A nanobody against a PadR family regulator from Mogibacterium

An arginine on one helix marks the binding site on this target, a PadR family transcriptional regulator from Mogibacterium. Its long side chain offers a flank to pack against and a positively charged tip, and nearby strands and loops add lysines, acids and exposed backbone. All structures and effects described here come from computation and none from experiment.

The target sequence is MKNDKLSGNTEMLVLNLLNEKDMYGYEIIATLRQRSENVFDLKTGTLYPLLHQLEKKKYLKAYEQEVGGKRRKYYSITALGRAFVKEKELQWKVYMKAVNQVIDGK

The starting nanobody is EVQLVESGGGLVQPGGSLRLSCAASDYISSFDEMGWYRQAPGKGREFVAAILRNGLTFYADSVKGRFTISRDNSKNTVYLQMNSLRAEDTAVYYCAATRIESNVGKYWGQGTQVTVSS

Predicted structure:
């Protein structure tokens, strides 16, 4: 059985990257790894099922495009995906504040 | 069968304004979302702005406060008012439309060039 908490956080992170621009699968992996300073190192076997699930939820859509002479499958966040990310980020920030208050004694 | 036709692109100086229009072959009320994307040479398409069927709007951080998406159902047209233009706004701008329940991805226009140059 998959860990739904990990999947949910990973969904938010992937969709957050797509708020900036459309990306292809490897670009998502590389960007997430770079921004997290190697903390999040998704494998293709994890990423592509996640992207398929997000597409089924209508949070993103895919299309093909030639960029720099290479034809690639790009992923584009939808308005539903943007709303989902915003809500998940608010929930995460509330959670982080609560955790820090306990840790810091406040 | 859905066709989107952009217009209003052109050459403009930094700080200037342009208004893009997107005319649709279907009623724009039939789409769950219409919006604008842009693509600079060698890059992927980048989200700019969207308007949902219920009138809610969304903007990329890079354009908030400068760009305004709107629509006029009677003219079957979606607009992008672009103010305070910068060199980094130079791109081909594409109109896009989606139906969430459709198996078709996005419908795209042909694009209109916006060039911001002194």
């Amino acid at each position: 059985m998959k860990n739904d908490k990990l999947s949910g956080n990973t969904e938010m992170l992937v969709l957050n990257l797509l708020n900036e621009k459309d990306m292809y699968g490897y670009e998502i992996i590389a960007t997430l790894r770079q921004r997290s300073e190697n903390v999040f190192d998704l494998k293709t076997g994890t990423l592509y099922p996640l992207l398929h699930q997000l597409e089924k939820k209508k949070y993103l859509k895919a299309y093909e495009q030639e960029v720099g002479g290479k034809r690639r499958k790009y992923y584009s966040i939808t308005a539903l995906g943007r709303a989902f990310v915003k809500e998940k980020e608010l929930q995460w920030k509330v959670y982080m504040k609560a955790v820090n208050q306990v840790i810091d004694g406040k | 069968e859905v066709q989107l036709v952009e217009s209003g692109g052109g050459l403009v100086q930094p700080g200037g304004s342009l208004r893009l229009s997107c005319a649709a072959s279907d009623y724009i009320s039939s789409f769950d979302e219409m919006g604008w994307y842009r693509q600079a040479p060698g890059k992927g398409r980048e989200f700019v702005a969207a308007i949902l069927r219920n009138g809610l709007t969304f903007y990329a951080d890079s354009v908030k406060g400068r760009f305004t998406i709107s629509r006029d159902n009677s003219k079957n047209t979606v607009y992008l008012q672009m103010n305070s233009l910068r060199a980094e706004d130079t791109a081909v701008y594409y109109c896009a439309a989606t139906r969430i329940e459709s198996n078709v991805g996005k419908y795209w226009g042909q694009g209109t060039q916006v060039t911001v140059s002194s």

Numbering is sequential along each chain, without an antibody scheme, and all mutations are in the binder. At the start, binder Phe47 of the framework and Phe58 of CDR2 lie against that arginine, target Arg82. Leu52 rests on target Ala79, whose backbone forms a hydrogen bond with Glu33 of CDR1. In CDR3, Ile100 packs against target Lys58 and Leu80, and the backbone of Val104 bonds to target Lys61. Further framework residues reach target Lys21, Asp22, Tyr63 and Gln65.

For L52K/K106Q, the model indicates impaired binding. Leu52 offers target Ala79 a nonpolar partner, while Lys106 of CDR3 only grazes target Ser76 and Ile77. The variant has no reliable pose. A charge beside the alanine's methyl group may be unwelcome, but the two mutations cannot be judged separately.

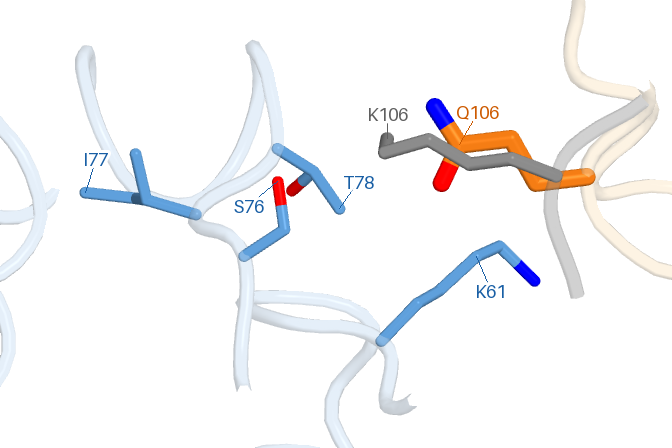
K106Q laid onto the earlier pose, with the old side chain in gray, the new in orange, and target Lys61, Ser76, Ile77 and Thr78 in blue. These views use one predicted model apiece and draw its polar contacts as dashes; some don't hold up in repeat predictions, and the text doesn't count them.

F58G/V104P is predicted to weaken binding, and its placement on the target is uncertain. Glycine removes the ring that lies against target Arg82. Proline has no amide hydrogen and stiffens CDR3 where its backbone bonds to target Lys61. Either could be responsible.

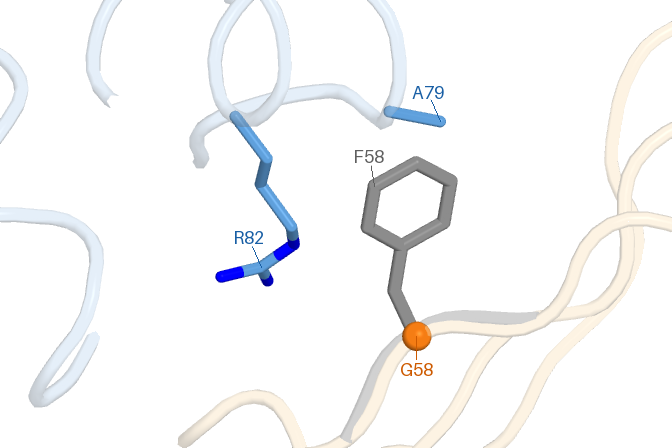
F58G laid onto the earlier pose, beside target Ala79 and Arg82.

T57A likely favors complex formation, by a large computed margin, and becomes the best design so far. Neither threonine nor alanine at this CDR2 position keeps a steady contact with the target, so the effect appears indirect. The pose shifts: binder Phe58 gains packing on target Ala83 and Ser102 bonds to target Lys61, while Ile100 leaves target Leu80 and Trp108 leaves target Tyr63. Binder Lys64 also approaches the like charge of target Lys86. These mixed changes do not readily explain so large a gain.

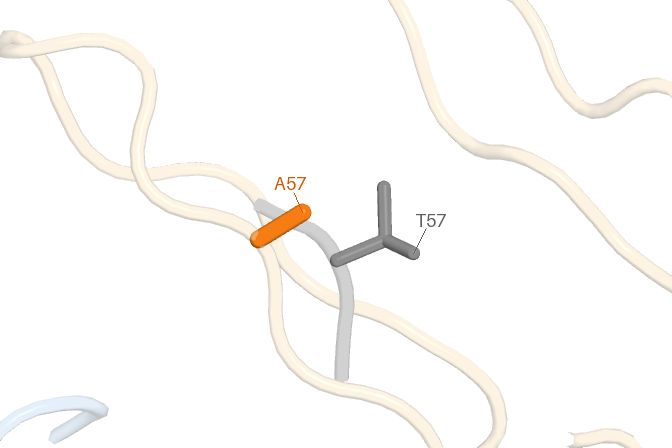
T57A, with no target residue near enough to be drawn.

Binding is next examined for N54S/F58E, and the prediction is a large loss relative to the best design so far. Asn54 of CDR2 has no lasting contact, whereas Phe58 now covers target Ala79 and Ala83. Two alanines offer a carboxylate little, which may explain why no dependable pose emerges, although N54S could also contribute.

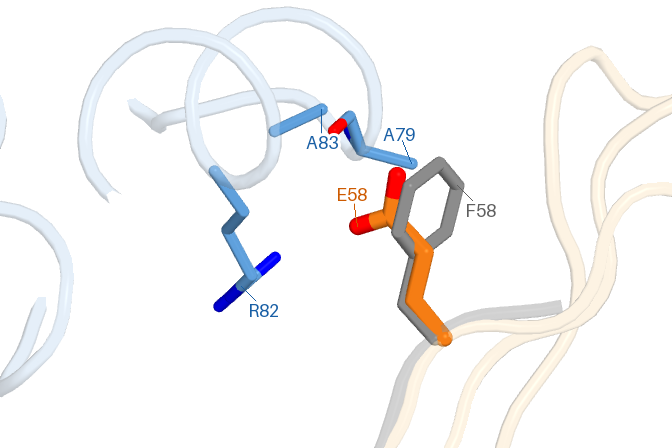
F58E laid onto the earlier pose, near target Ala79, Arg82 and Ala83.

For T98L/N103D, predicted affinity rises, and both CDR3 mutations are carried forward. Thr98 only brushes target Lys61, but the longer leucine packs against both Lys61 and Thr78, plausibly suiting their nonpolar portions. Asn103 bonds to the backbone of target Glu64, a contact that aspartate gives up. The pose shifts again, giving backbone hydrogen bonds from binder Phe47 to target Glu20 and from Ile100 to target Lys61, and a salt bridge from Lys106 to target Asp22. Binder Glu33 loses its hold on target Ala79, and Tyr37 its bond to target Arg82. The gain belongs to the pair of mutations.

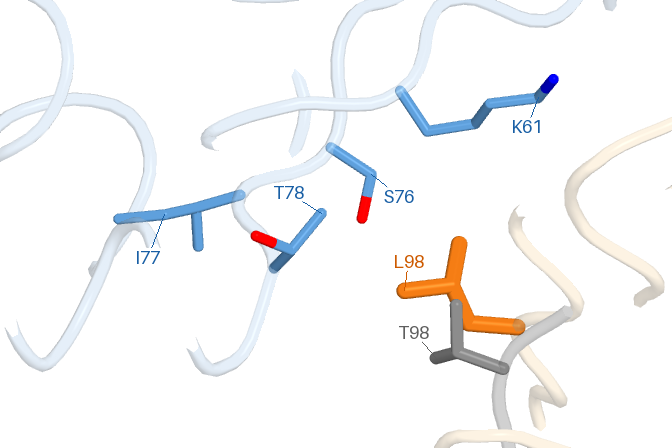
T98L among target Lys61, Ser76, Ile77 and Thr78.

The model reports greatly impaired binding for E33P. In the current pose, Glu33 forms a salt bridge with target Arg82. Proline removes the charge and constrains the CDR1 backbone, and the variant cannot be placed with confidence.

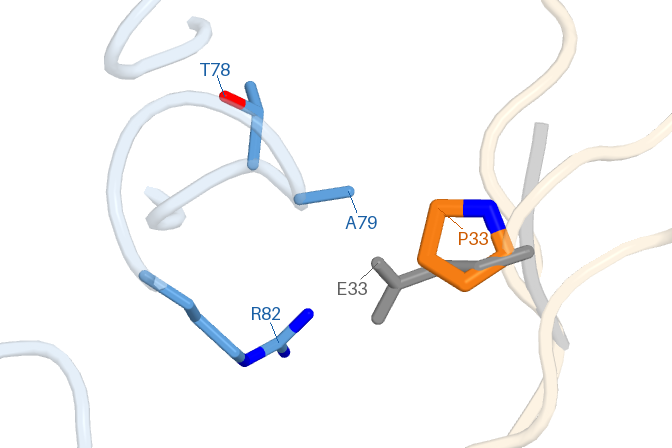
E33P laid onto the earlier pose, near target Thr78, Ala79 and Arg82.

E33Q is expected to weaken binding sharply, again without a trustworthy pose. Glutamine keeps the length of glutamate and can form hydrogen bonds, but it is neutral. This suggests that the negative charge near target Arg82 matters more than the shape.

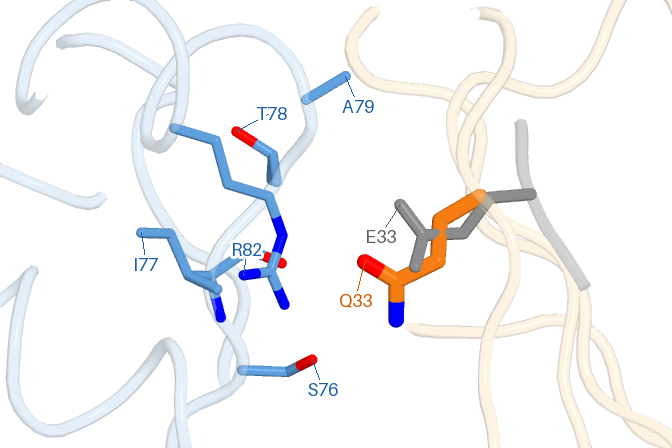
E33Q near target Thr78, Ala79 and Arg82.

S102W likely disfavors complex formation, according to the calculation. Serine and tryptophan both bond to target Lys61 through the CDR3 backbone, and the large ring finds no partner of its own. Binder Glu33 and Phe58 even gain contacts with target Ala79, so the contacts leave this loss unexplained.

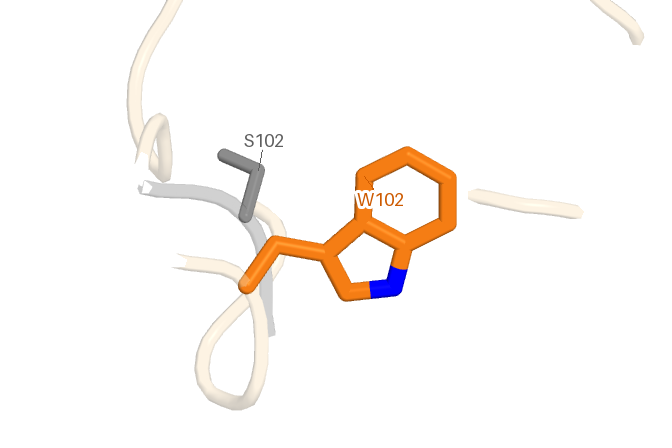
S102W, with no target residue close enough to appear.

When G105R/K106Q is examined, the computed result is a large loss. Gly105 of CDR3 skims target Lys61, and arginine there makes no stable contact. Lys106 pairs with target Asp22, lies against Tyr63 and bonds to Ser76, whereas glutamine bonds to and packs on target Lys61 instead. In the shifted pose, the backbone bonds of binder Phe47 and Ile100 disappear and binder Asp61 nears the like charge of target Glu20. New contacts with target Ala79 and Leu80 apparently do not compensate.

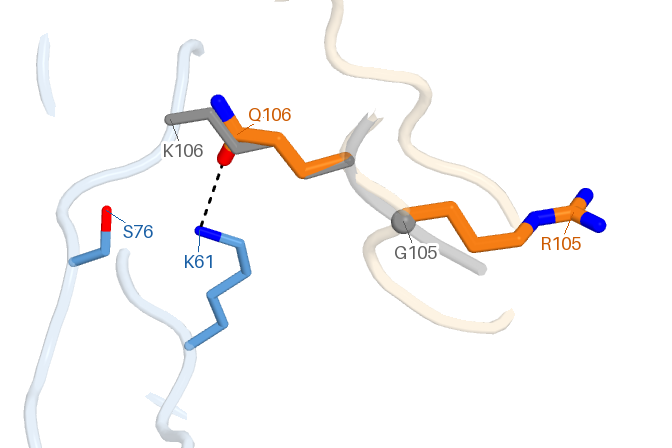
K106Q and G105R near target Lys61 and Ser76, with the old binder laid onto the new pose.

For A50L, modelled affinity falls steeply. Ala50 of CDR2 sits at the edge of contact with target Arg82. The leucine variant yields no credible pose, perhaps because its bulk crowds the arginine or the binder side chains around it.

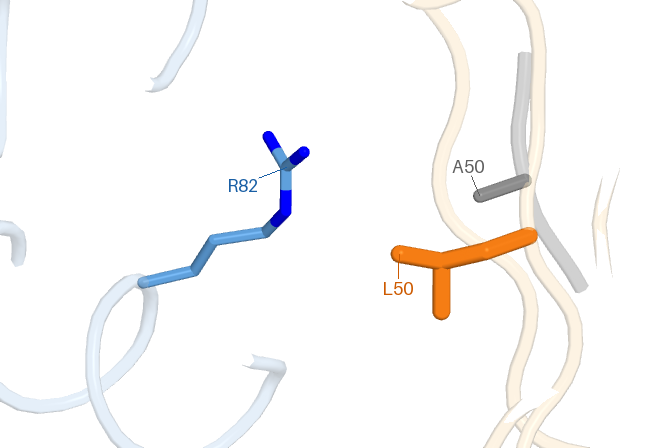
A50L beside target Arg82.

The model indicates essentially unaltered binding for E33D, and glutamate is retained. The shorter aspartate trades the salt bridge with target Arg82 for a hydrogen bond to the backbone of target Ala79. Binder Lys106 gains packing on target Ser76, while Trp108 loses a bond to target Gln65. The bridge itself thus seems dispensable, provided an acid remains here.

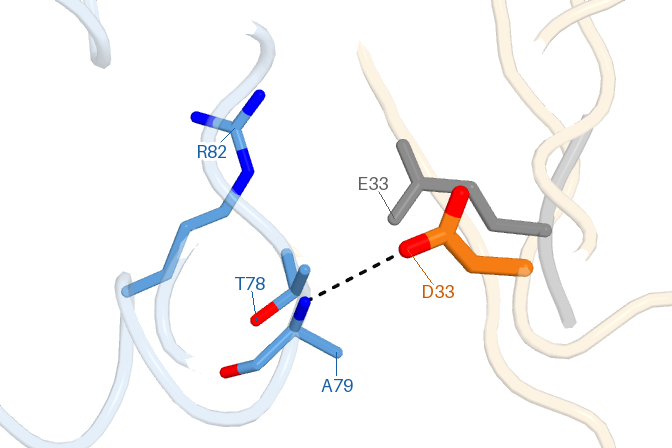
E33D near target Thr78, Ala79 and Arg82.

E33W is predicted to weaken binding severely and leaves the pose unresolved. A bulky neutral ring replaces the partner of target Arg82. Of the residues tried here, only the two acids hold up, which points to a need for a carboxylate.

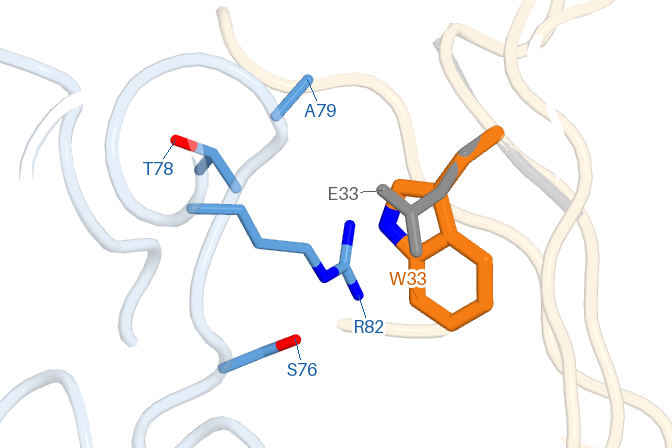
E33W laid onto the earlier pose, near target Ser76, Thr78, Ala79 and Arg82.

L56S/L98E likely disfavors complex formation, with a large predicted loss and no settled pose. Leu56 of CDR2 makes no consistent contact, but Leu98 packs on target Lys61 and Thr78. Glutamate might seem a match for a lysine, yet this spot may call for nonpolar packing instead. An indirect effect of L56S remains possible.

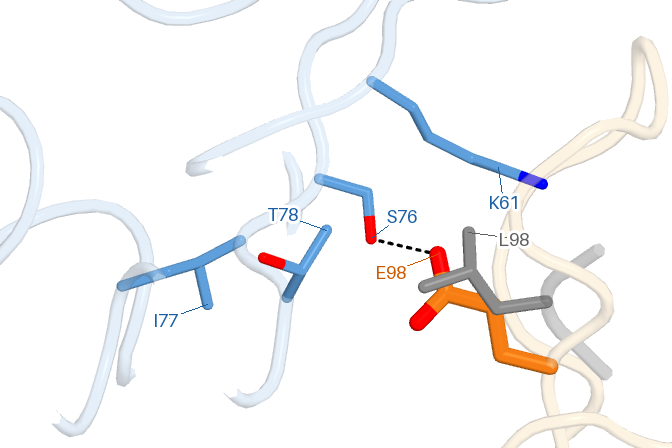
L98E near target Lys61, Ser76, Ile77 and Thr78.

Binding is then examined for L52I/F58E, and the prediction is a gain, making this the best design so far. Isoleucine keeps the packing of leucine on target Ala79. Glu58 lies along target Arg82 as the phenylalanine does and adds a salt bridge, while Glu33 regains its bond to the Ala79 backbone. F58E also appears in the earlier, much poorer variant, made when position 58 faced two alanines. Its new surroundings may explain the difference, but the accompanying mutation differs too, so neither change can take sole credit.

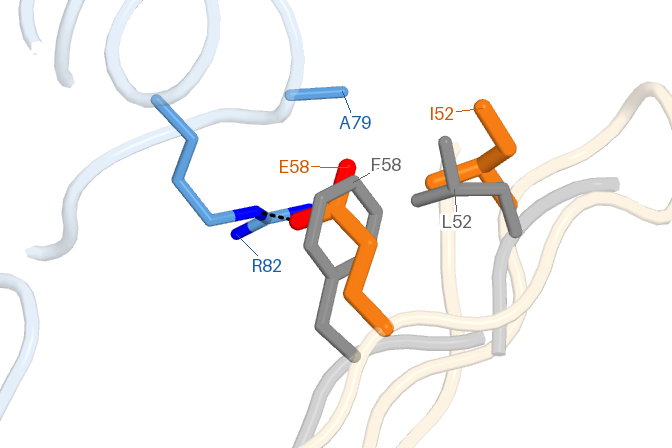
F58E and L52I beside target Ala79 and Arg82.

For G105L, predicted affinity drops sharply, and no convincing pose is found. Glycine lies just within reach of target Lys61. Since both variants with a large residue here fare badly, the loop may need the small size or backbone freedom of glycine.

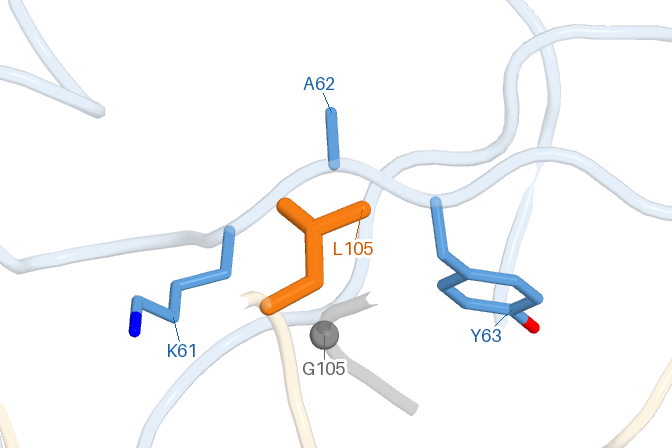
G105L near target Lys61, Ala62 and Tyr63.

The model gives strongly impaired binding for L98M/K106L, with no well-defined pose. Methionine keeps a nonpolar side chain where Leu98 meets target Lys61 and Thr78. Leucine at 106, however, can replace neither the salt bridge to target Asp22 nor the hydrogen bond to Ser76. That seems the likelier cause, though it is not isolated.

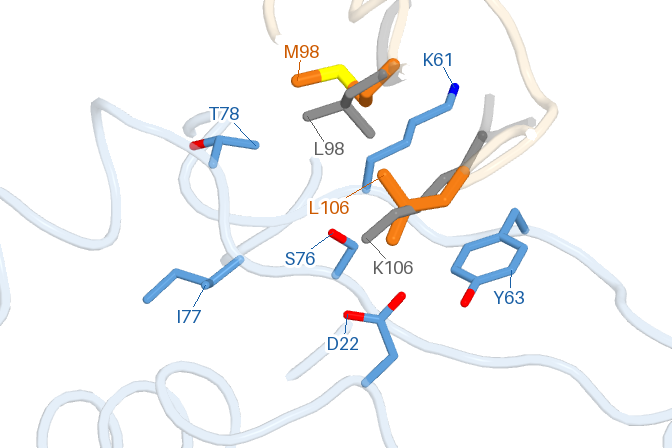
L98M and K106L laid onto the earlier pose, near target Asp22, Lys61, Tyr63, Ser76 and Thr78.

The best design overall carries L52I/T57A/F58E/T98L/N103D. It is predicted to bind far better than the starting nanobody, and its interface is modelled with confidence.

Its sequence is EVQLVESGGGLVQPGGSLRLSCAASDYISSFDEMGWYRQAPGKGREFVAAIIRNGLAEYADSVKGRFTISRDNSKNTVYLQMNSLRAEDTAVYYCAALRIESDVGKYWGQGTQVTVSS

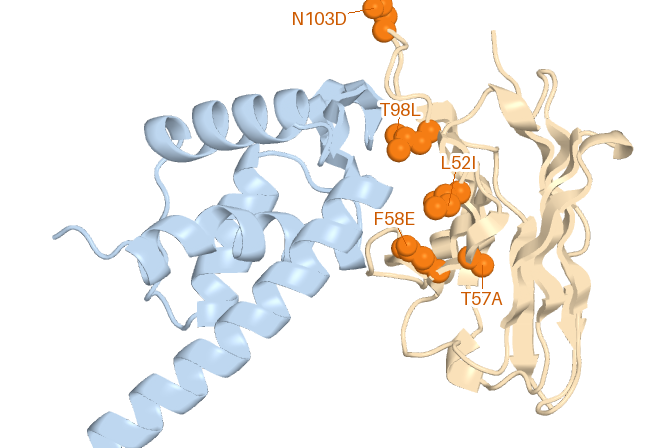
The whole final complex, with the target in pale blue, the binder in pale orange and the side chains that differ from the start as orange spheres.

The predictions favor a binder that meets target Arg82 with acids at positions 33 and 58, beside a branched nonpolar residue at 52 for target Ala79. Along the target's strands, they favor leucine at 98 and isoleucine at 100 over Thr78, with the backbone of 100 and 102 bonded to Lys61. Binder Glu101 pairs with target Lys58, the Phe47 backbone bonds to target Glu20, and Lys106 serves target Asp22, Tyr63 and Ser76 at once. Alanine is preferred to threonine at 57, despite making no steady contact. The changes to avoid are a neutral residue at 33, bulk at 50, 102 or 105 and, on the weaker evidence of paired mutations, an acid at 98 or the loss of lysine at 106.